# Interface mutations in a minibinder against SsrA-binding protein

The target was SsrA-binding protein from Candidatus Parcubacteria bacterium.

Target sequence: MAIIQNRKAHHNYEILDKFEAGIVLFGYEVKAIRAAHMSLDGAYVLIDNIGKIQLVGANIKPLQPENVPATYVETRPRELLLKKKQIDELKLKTEQVGHTLIPLSVYNKEGLIKVEIALVKGKRKFDKRETLKKKDAQREIDRVFKR

Starting binder sequence: GEEQEIEELEEFLRQFWRAFLQIVEEGLAEGDSLEDILEDVEYYRRQLLRQIANYIRQYGGVAEYAMEQYQRYTRRFDELERRVERQQQ

Modelled complex:
């Protein structure tokens, strides 16, 4: 059962594939996540040039801030763990235009925190383009008739 | 301070190791080849040791502790490799 879900993911993206990843956390982050003090809003997943895969932009708010180092950043990048072949495959797939990796959910499995990540594609651009064209046309009509 | 930096490194290493071991255990359970499992072991060996080296550069005051952890985890990776190899014979 998921502790945290990325509620906006299905609104903005078409899901192409899903993967379960481990995540490396400080102890105080594990406690915070289990108390649901985490947000995936705006978070994404990156694979760097040496194949390190990281969760970026996820916010984890410590339960007791005074017990956390002053240098702690709530949105710090966090390393994800997958099989090397999976990372290699995902690196190739994310090089395709419009493809990206996002977190879908965070949950407990066998005493460890896990992150469900998804290879996704942005939803149809023409819907956004048609909306903008409609707004622009309406603004022009309004400007003409208000005179 | 230095004591807090040591506690942070210790917890990070423990969490990394536990998460990494789960990948190896899953590979064994799923019937991954010895070559693939050892590739995962080598990949995460490099990542963890790089993280420890980065920690030494950033927090020089704990370098002795971090070097002990480097040696400890080098031994742990070596032991894991031998265990994986024995299971595939």
């Amino acid at each position: 059962m998921a502790i945290i879900q990325n509620r906006k993911a299905h609104h903005n993206y078409e899901i192409l594939d899903k993967f379960e990843a481990g995540i490396v956390l400080f102890g105080y982050e594990v406690k915070a996540i289990r108390a649901a003090h985490m947000s995936l809003d705006g978070a994404y997943v990156l694979i760097d040039n040496i194949g390190k895969i990281q969760l970026v932009g996820a916010n984890i708010k410590p339960l007791q801030p005074e017990n956390v180092p002053a240098t702690y950043v709530e949105t710090r990048p966090r390393e994800l763990l997958l099989k090397k072949k999976q990372i290699d495959e995902l690196k190739l797939k994310t090089e395709q235009v419009g493809h990206t990796l996002i977190p879908l959910s965070v949950y407990n499995k066998e005493g460890l925190i896990k992150v469900e990540i998804a290879l996704v594609k942005g939803k149809r651009k023409f819907d956004k383009r048609e909306t903008l064209k409609k707004k622009d046309a309406q603004r022009e009509i309004d400007r003409v008739f208000k005179r | 301070g230095e004591e807090q930096e040591i506690e942070e490194l210790e917890e990070f290493l423990r969490q990394f190791w536990r998460a990494f071991l789960q990948i190896v255990e899953e590979g064994l359970a799923e019937g991954d080849s010895l070559e693939d499992i050892l590739e995962d072991v080598e990949y995460y060996r490099r990542q963890l040791l790089r993280q420890i080296a980065n920690y030494i550069r950033q927090y020089g005051g704990v370098a002795e502790y971090a070097m002990e952890q480097y040696q400890r985890y080098t031994r742990r990776f070596d032991e894991l490799e031998r265990r994986v190899e024995r299971q595939q014979q």

All structures and binding outcomes described here were predicted by computer rather than measured.

## Contacts around target Lys83 and Lys84

With Tyr43→Arg, in its second helix, the binder was predicted to hold the target more loosely than the starting design did. The tyrosine had hydrogen-bonded to the backbone of target Gly51 and lain against target Lys84 and Ile87. Arginine kept only the contact with Lys84, itself positively charged, and the binder shifted. New interactions along the first helix, including a salt bridge from binder Glu11 to target Arg34, apparently did not compensate, and tyrosine was retained.

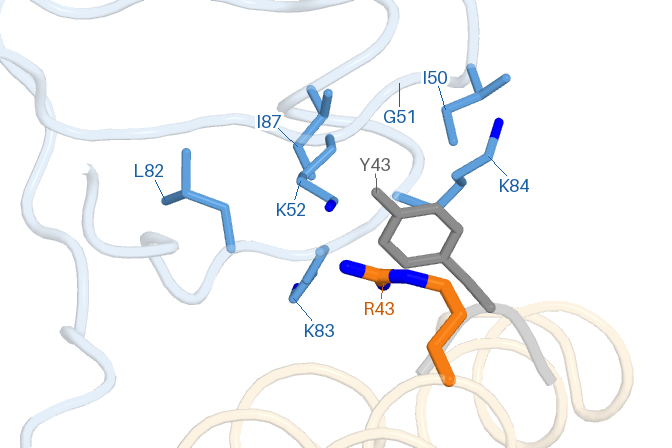
Tyr43→Arg beside target Gly51, Lys84 and Ile87, with the old side chain in gray, the new one in orange and target residues in blue. These views use one predicted model apiece and draw its polar contacts as dashes; some don't hold up in repeat predictions, and the text doesn't count them.

The Phe20→Leu/Glu30→Gln mutant was expected to bind far less avidly than the starting design. In the first helix, Phe20 had only grazed target Leu81, and leucine made no lasting contact. At position 30, a salt bridge to target Lys83 became a hydrogen bond, while binder Ile23 lost contact with that lysine. These modest changes did not readily explain so large a loss, and both mutations were discarded.

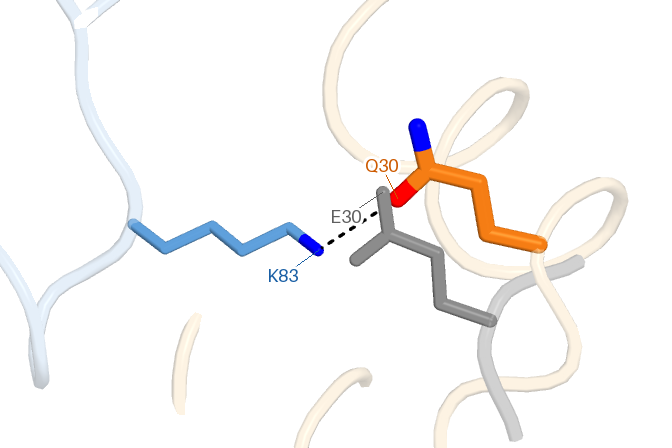
Glu30→Gln beside target Lys83.

## The first helix and the target loop at Val24 to Phe26

The modelled interaction of the Phe12→Leu variant gained strength over that of the starting design. Leucine rested against target Val24 and Phe26, as phenylalanine had. Elsewhere, binder Glu11 lost contact with target Gly27, and binder Glu26 no longer sat near the like charge of target Glu20. The smaller hydrophobic side chain may have fitted the loop more easily, although the contacts did not establish this. The variant became the best design so far.

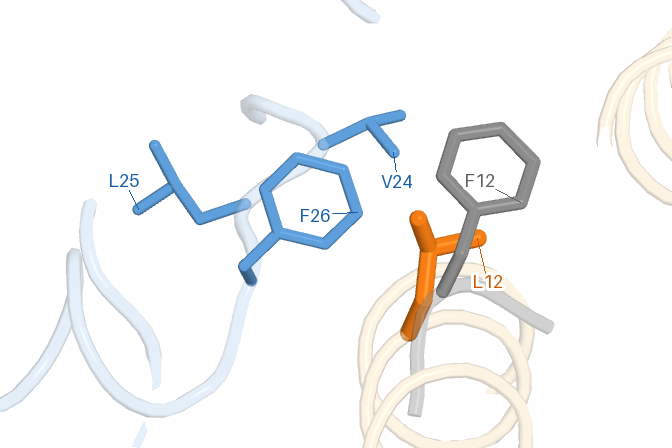
Phe12→Leu beside target Val24, Leu25 and Phe26.

Versus the best design so far, Gln15→Asn was predicted to bind better. Glutamine had merely brushed target Leu25, Val30 and Leu112, whereas asparagine, shorter by a methylene group, hydrogen-bonded to the Leu25 backbone. Binder Glu11 and Ala19 also settled against target Gly27 and Leu81, respectively. The shorter side chain probably placed its amide at a better distance from the loop, and Asn15 was carried forward with Leu12.

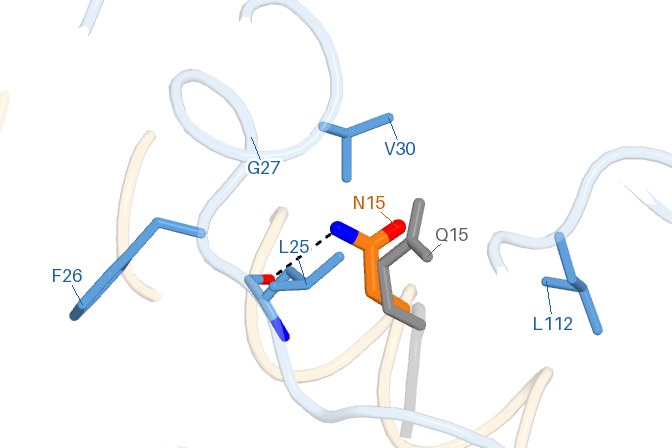
Gln15→Asn beside target Leu25, Val30 and Leu112.

## Charged residues around the target's strands

When Phe16→Arg/Gln47→Arg was put into the binder, computed affinity held. Arg16 kept the contact with target Val24 but traded that with Leu81 for a salt bridge to target Glu79. In the second helix, Arg47 replaced a hydrogen bond to Glu79 with a salt bridge, while lying against the like-charged target Lys52. Gains and losses may have cancelled, and the pair was not adopted.

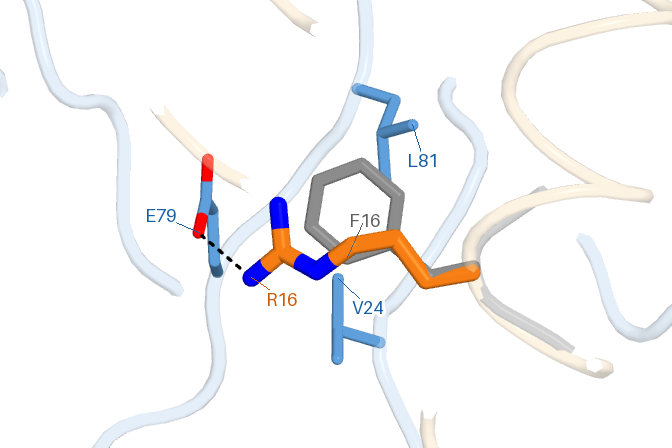
Phe16→Arg beside target Val24, Glu79 and Leu81.

With Gln22→Asp, the binder was predicted to hold the target much like the best design so far. Contact with target Leu112 persisted, and a hydrogen bond to target Lys114 became a salt bridge. However, the new carboxylate lay near target Glu20, where repulsion may have offset the attraction. Gln22 stayed.

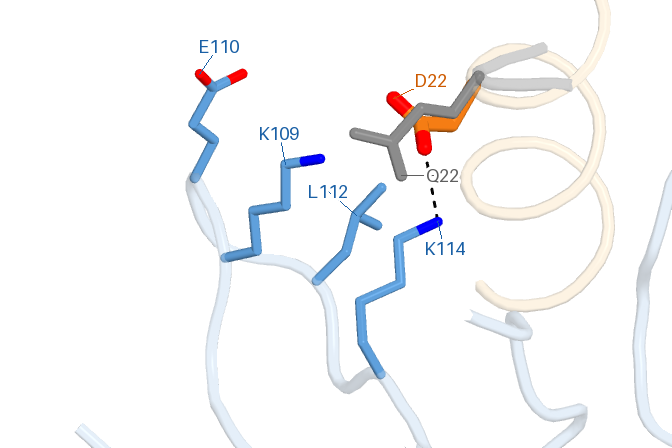
Gln22→Asp beside target Leu112 and Lys114.

The Glu30→Lys mutant was expected to bind about as avidly as the best design so far, and was not kept. It replaced the salt bridge to target Lys83 with a meeting of positive charges, so that bridge seemed to contribute little. This cast suspicion on Phe20→Leu in the second round, although that mutation had not been isolated.

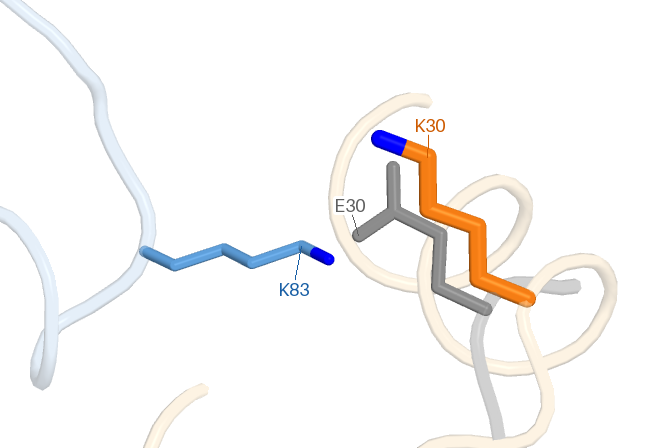
Glu30→Lys beside target Lys83.

## The amino-terminal end of the first helix

The modelled interaction of the Glu8→Asn/Leu9→His variant gained strength over the best design so far. Asn8 lay against target Tyr28, as glutamate had, and neither leucine nor histidine at position 9 engaged the target consistently. Binder Glu5, however, gained a contact with target Pro69. The contacts offered no clear explanation, and neither mutation could be credited alone. Both joined Leu12 and Asn15 in the best design so far.

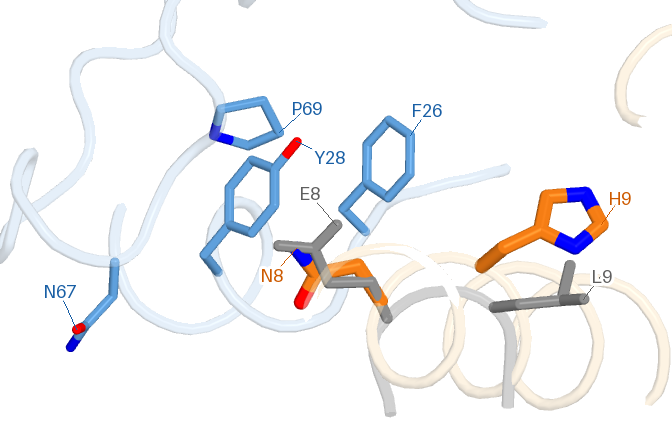
Glu8→Asn/Leu9→His with target Phe26, Tyr28, Asn67 and Pro69.

## Aromatic side chains on the two helices

Versus this updated design, Phe16→Arg alone was predicted to bind worse and was rejected. Phenylalanine had spanned target Val24, Glu79 and Leu81. Arginine kept Val24 and formed a salt bridge to Glu79 but lost Leu81, and binder Glu5, Asn8 and Arg18 also lost interactions. A charge pair appeared to be a poor substitute for covering this largely hydrophobic patch. Arg47 might have compensated in the earlier pairing, but the background sequence had also differed.

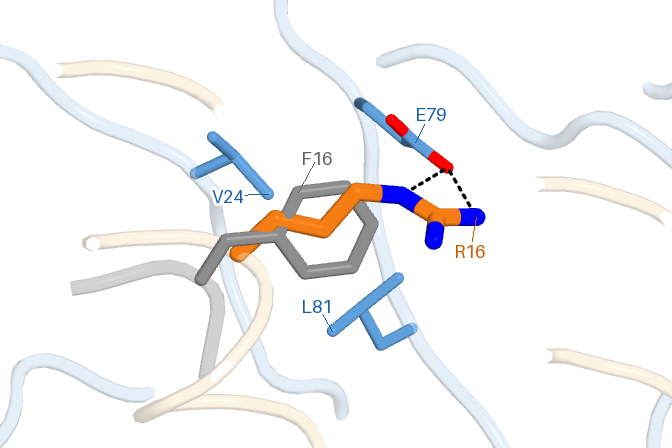
Phe16→Arg with target Val24, Glu79 and Leu81.

When Tyr43→Asp was introduced, computed affinity fell. The short aspartate scarcely reached target Lys84 and Ile87 and lacked the hydrogen bond to the target Gly51 backbone. Contacts along the first helix also rearranged, with binder Ala19 leaving target Leu81. Since both charges had now fared worse here, the ring and its backbone hydrogen bond seemed the likelier requirement, and Tyr43 remained.

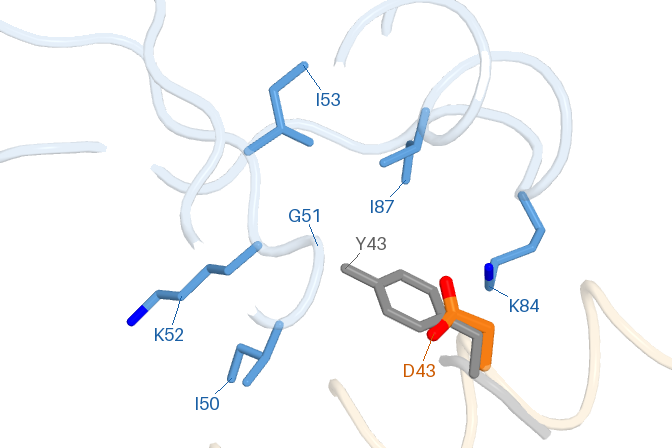
Tyr43→Asp beside target Gly51, Lys84 and Ile87.

## The first helix near target Leu112 and Lys83

With Arg18→Glu, the binder was predicted to hold the target about as tightly as the best design so far. Arginine had hydrogen-bonded to the backbone of target Gly111 and leaned on Leu112, whereas glutamate only skimmed that leucine. These interactions thus appeared dispensable, but the mutation offered no gain and was dropped.

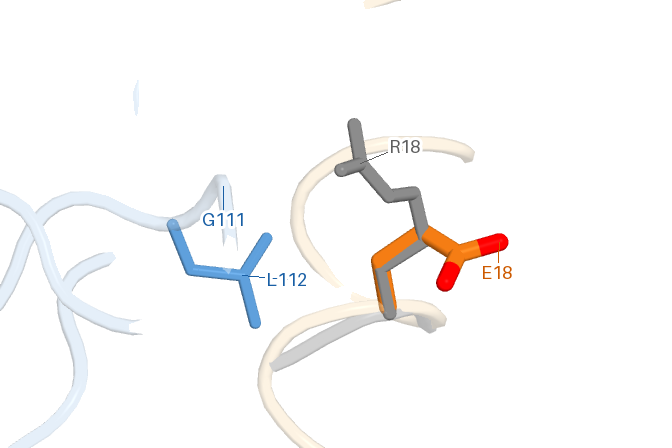
Arg18→Glu beside target Gly111 and Leu112.

The Gly27→Ala mutant was expected to bind much as the best design so far did. Both residues made only glancing contact with target Lys83, and binder Arg18 lost its hydrogen bond to target Gly111. Alanine generally favors a helix more than glycine does, but no benefit emerged, and Gly27 stayed.

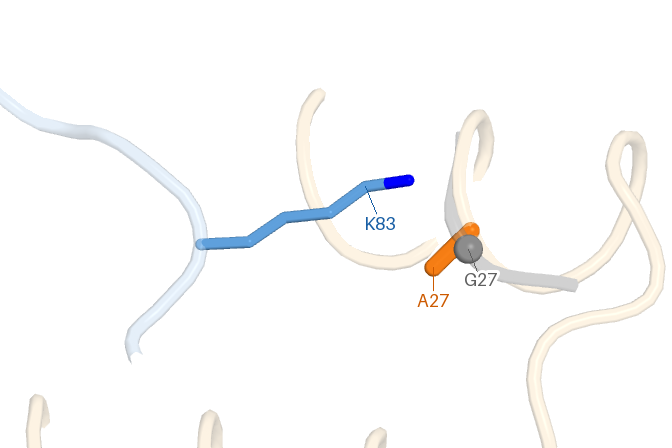
Gly27→Ala beside target Lys83.

The modelled interaction of the Glu30→Asp variant kept roughly the strength of the best design so far. The shorter acid preserved the salt bridge to target Lys83, and binder Glu26 gained one to target Lys114. The result fitted a tolerant position 30, and the mutation was not carried forward.

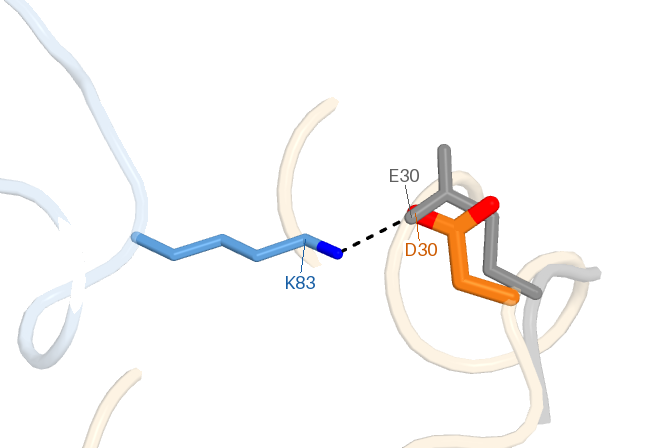
Glu30→Asp beside target Lys83.

Versus the best design so far, now containing Asn8 and His9, a repeat of Gln22→Asp was predicted to bind about equally well. Hydrogen bonds to target Glu110 and Lys114 gave way to a Lys114 salt bridge, again near target Glu20, and binder Arg18 disengaged from target Gly111 and Leu112. This surface of mixed charge seemed to offer an acid no net advantage, and glutamine was retained.

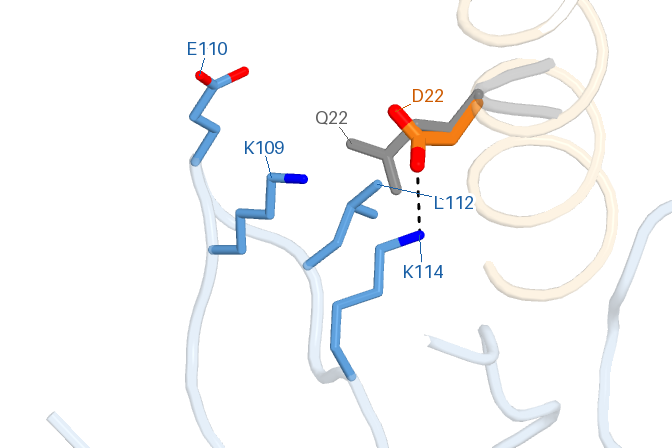
Gln22→Asp with target Lys109, Glu110, Leu112 and Lys114.

## The second helix near target Gly51 and Lys52

When Gln22→Asp/Gln47→Arg was put into the binder, computed affinity held. Asp22 behaved as before. Gln47 had lightly touched target Lys52 and Glu79, whereas arginine lay against the former and formed a salt bridge with the latter. Each new charge therefore met both an opposite and a like charge, which plausibly left little net effect. Neither was kept.

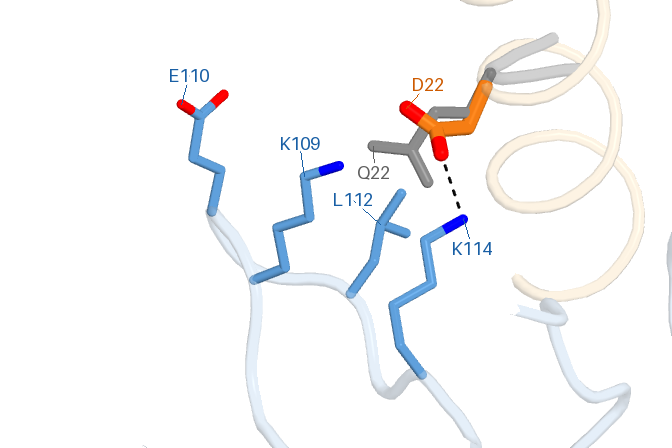
Gln22→Asp near target Glu110, Leu112 and Lys114.

With Glu30→Asp/Tyr43→His, the binder was predicted to hold the target much like the best design so far, which stayed unchanged. Asp30 maintained the salt bridge to target Lys83. Histidine lost target Ile87 but rested against Gly51 and Lys84 and preserved the Gly51 backbone hydrogen bond. Because Glu30→Asp alone had been neutral, histidine appeared to be an adequate replacement, supporting the case for a hydrogen-bonding ring at position 43.

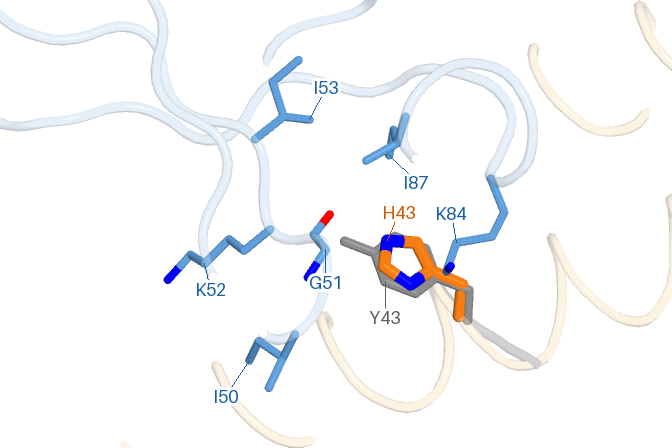
Tyr43→His beside target Gly51, Lys84 and Ile87.

## The first helix along the target's loops

The Gln4→Glu mutant was expected to bind about as avidly as the best design so far. Near the binder's amino terminus, either residue only just reached target Asn67, so the added charge probably had little to act on. It was not adopted.

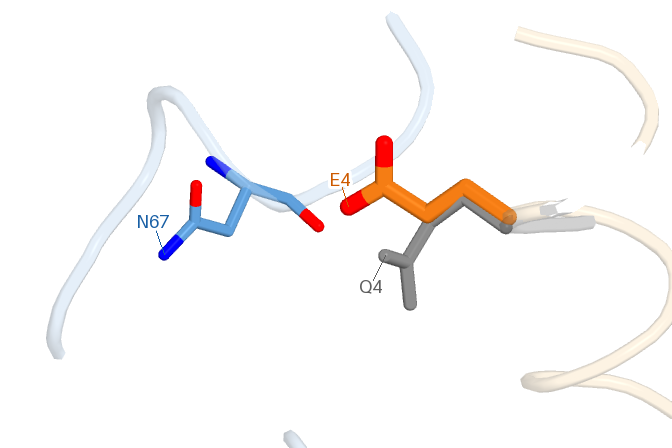
Gln4→Glu beside target Asn67.

The modelled interaction of the Asn15→Gln/Phe16→Val variant lost a great deal of strength against the best design so far. Glutamine gave up the hydrogen bond to the target Leu25 backbone, and the small valine retained target Val24 without reaching Glu79 or Leu81. Binder Ala19 also left Leu81, and binder Arg18 lost its bond to target Gly111. Earlier rounds suggested that both mutations could have contributed, although their shares could not be separated. The pair was rejected.

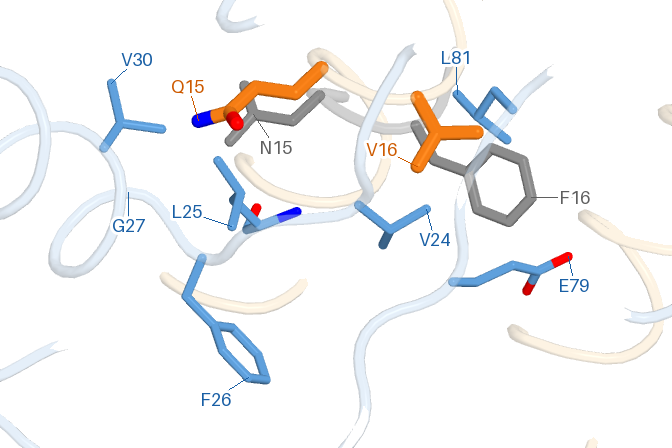
Asn15→Gln/Phe16→Val beside target Val24, Leu25, Glu79 and Leu81.

## The interface as a whole

The best design overall carried Glu8→Asn/Leu9→His/Phe12→Leu/Gln15→Asn. It was predicted to bind far better than the starting design, and its interface was modelled with confidence.

Final binder sequence: GEEQEIENHEELLRNFWRAFLQIVEEGLAEGDSLEDILEDVEYYRRQLLRQIANYIRQYGGVAEYAMEQYQRYTRRFDELERRVERQQQ

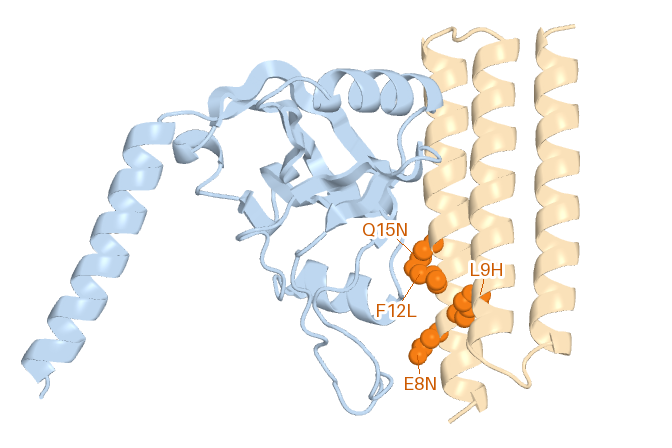
The final complex, with the target in pale blue, the binder in pale orange and side chains that differ from the start as orange spheres.

On the binder's first helix, the predictions favored leucine at position 12 against the target's Val24 to Phe26 loop, a short amide at 15 bonded to that loop's backbone, and a large hydrophobic ring at 16 reaching target Leu81. Binder Asn8 and His9 were favored as a pair. On the second helix, position 43 appeared to need a ring able to hydrogen-bond to target Gly51, either tyrosine or histidine. Binder Ala19, Ile23, Asp32, Asp36, Glu39, Asp40 and Tyr44 lined the target from Leu81 to Lys85, but their importance was not tested.

The predictions disfavored arginine or aspartate at binder position 43, arginine alone at 16, and especially Asn15→Gln/Phe16→Val and Phe20→Leu/Glu30→Gln, the latter suggesting that Phe20 was worth preserving despite its slight contact. Single mutations at positions 4, 18, 22, 27 and 30 made little difference. Overall, predicted binding to this target appeared to depend more on hydrophobic fit and on hydrogen bonds to its backbone at Leu25 and Gly51 than on additional salt bridges.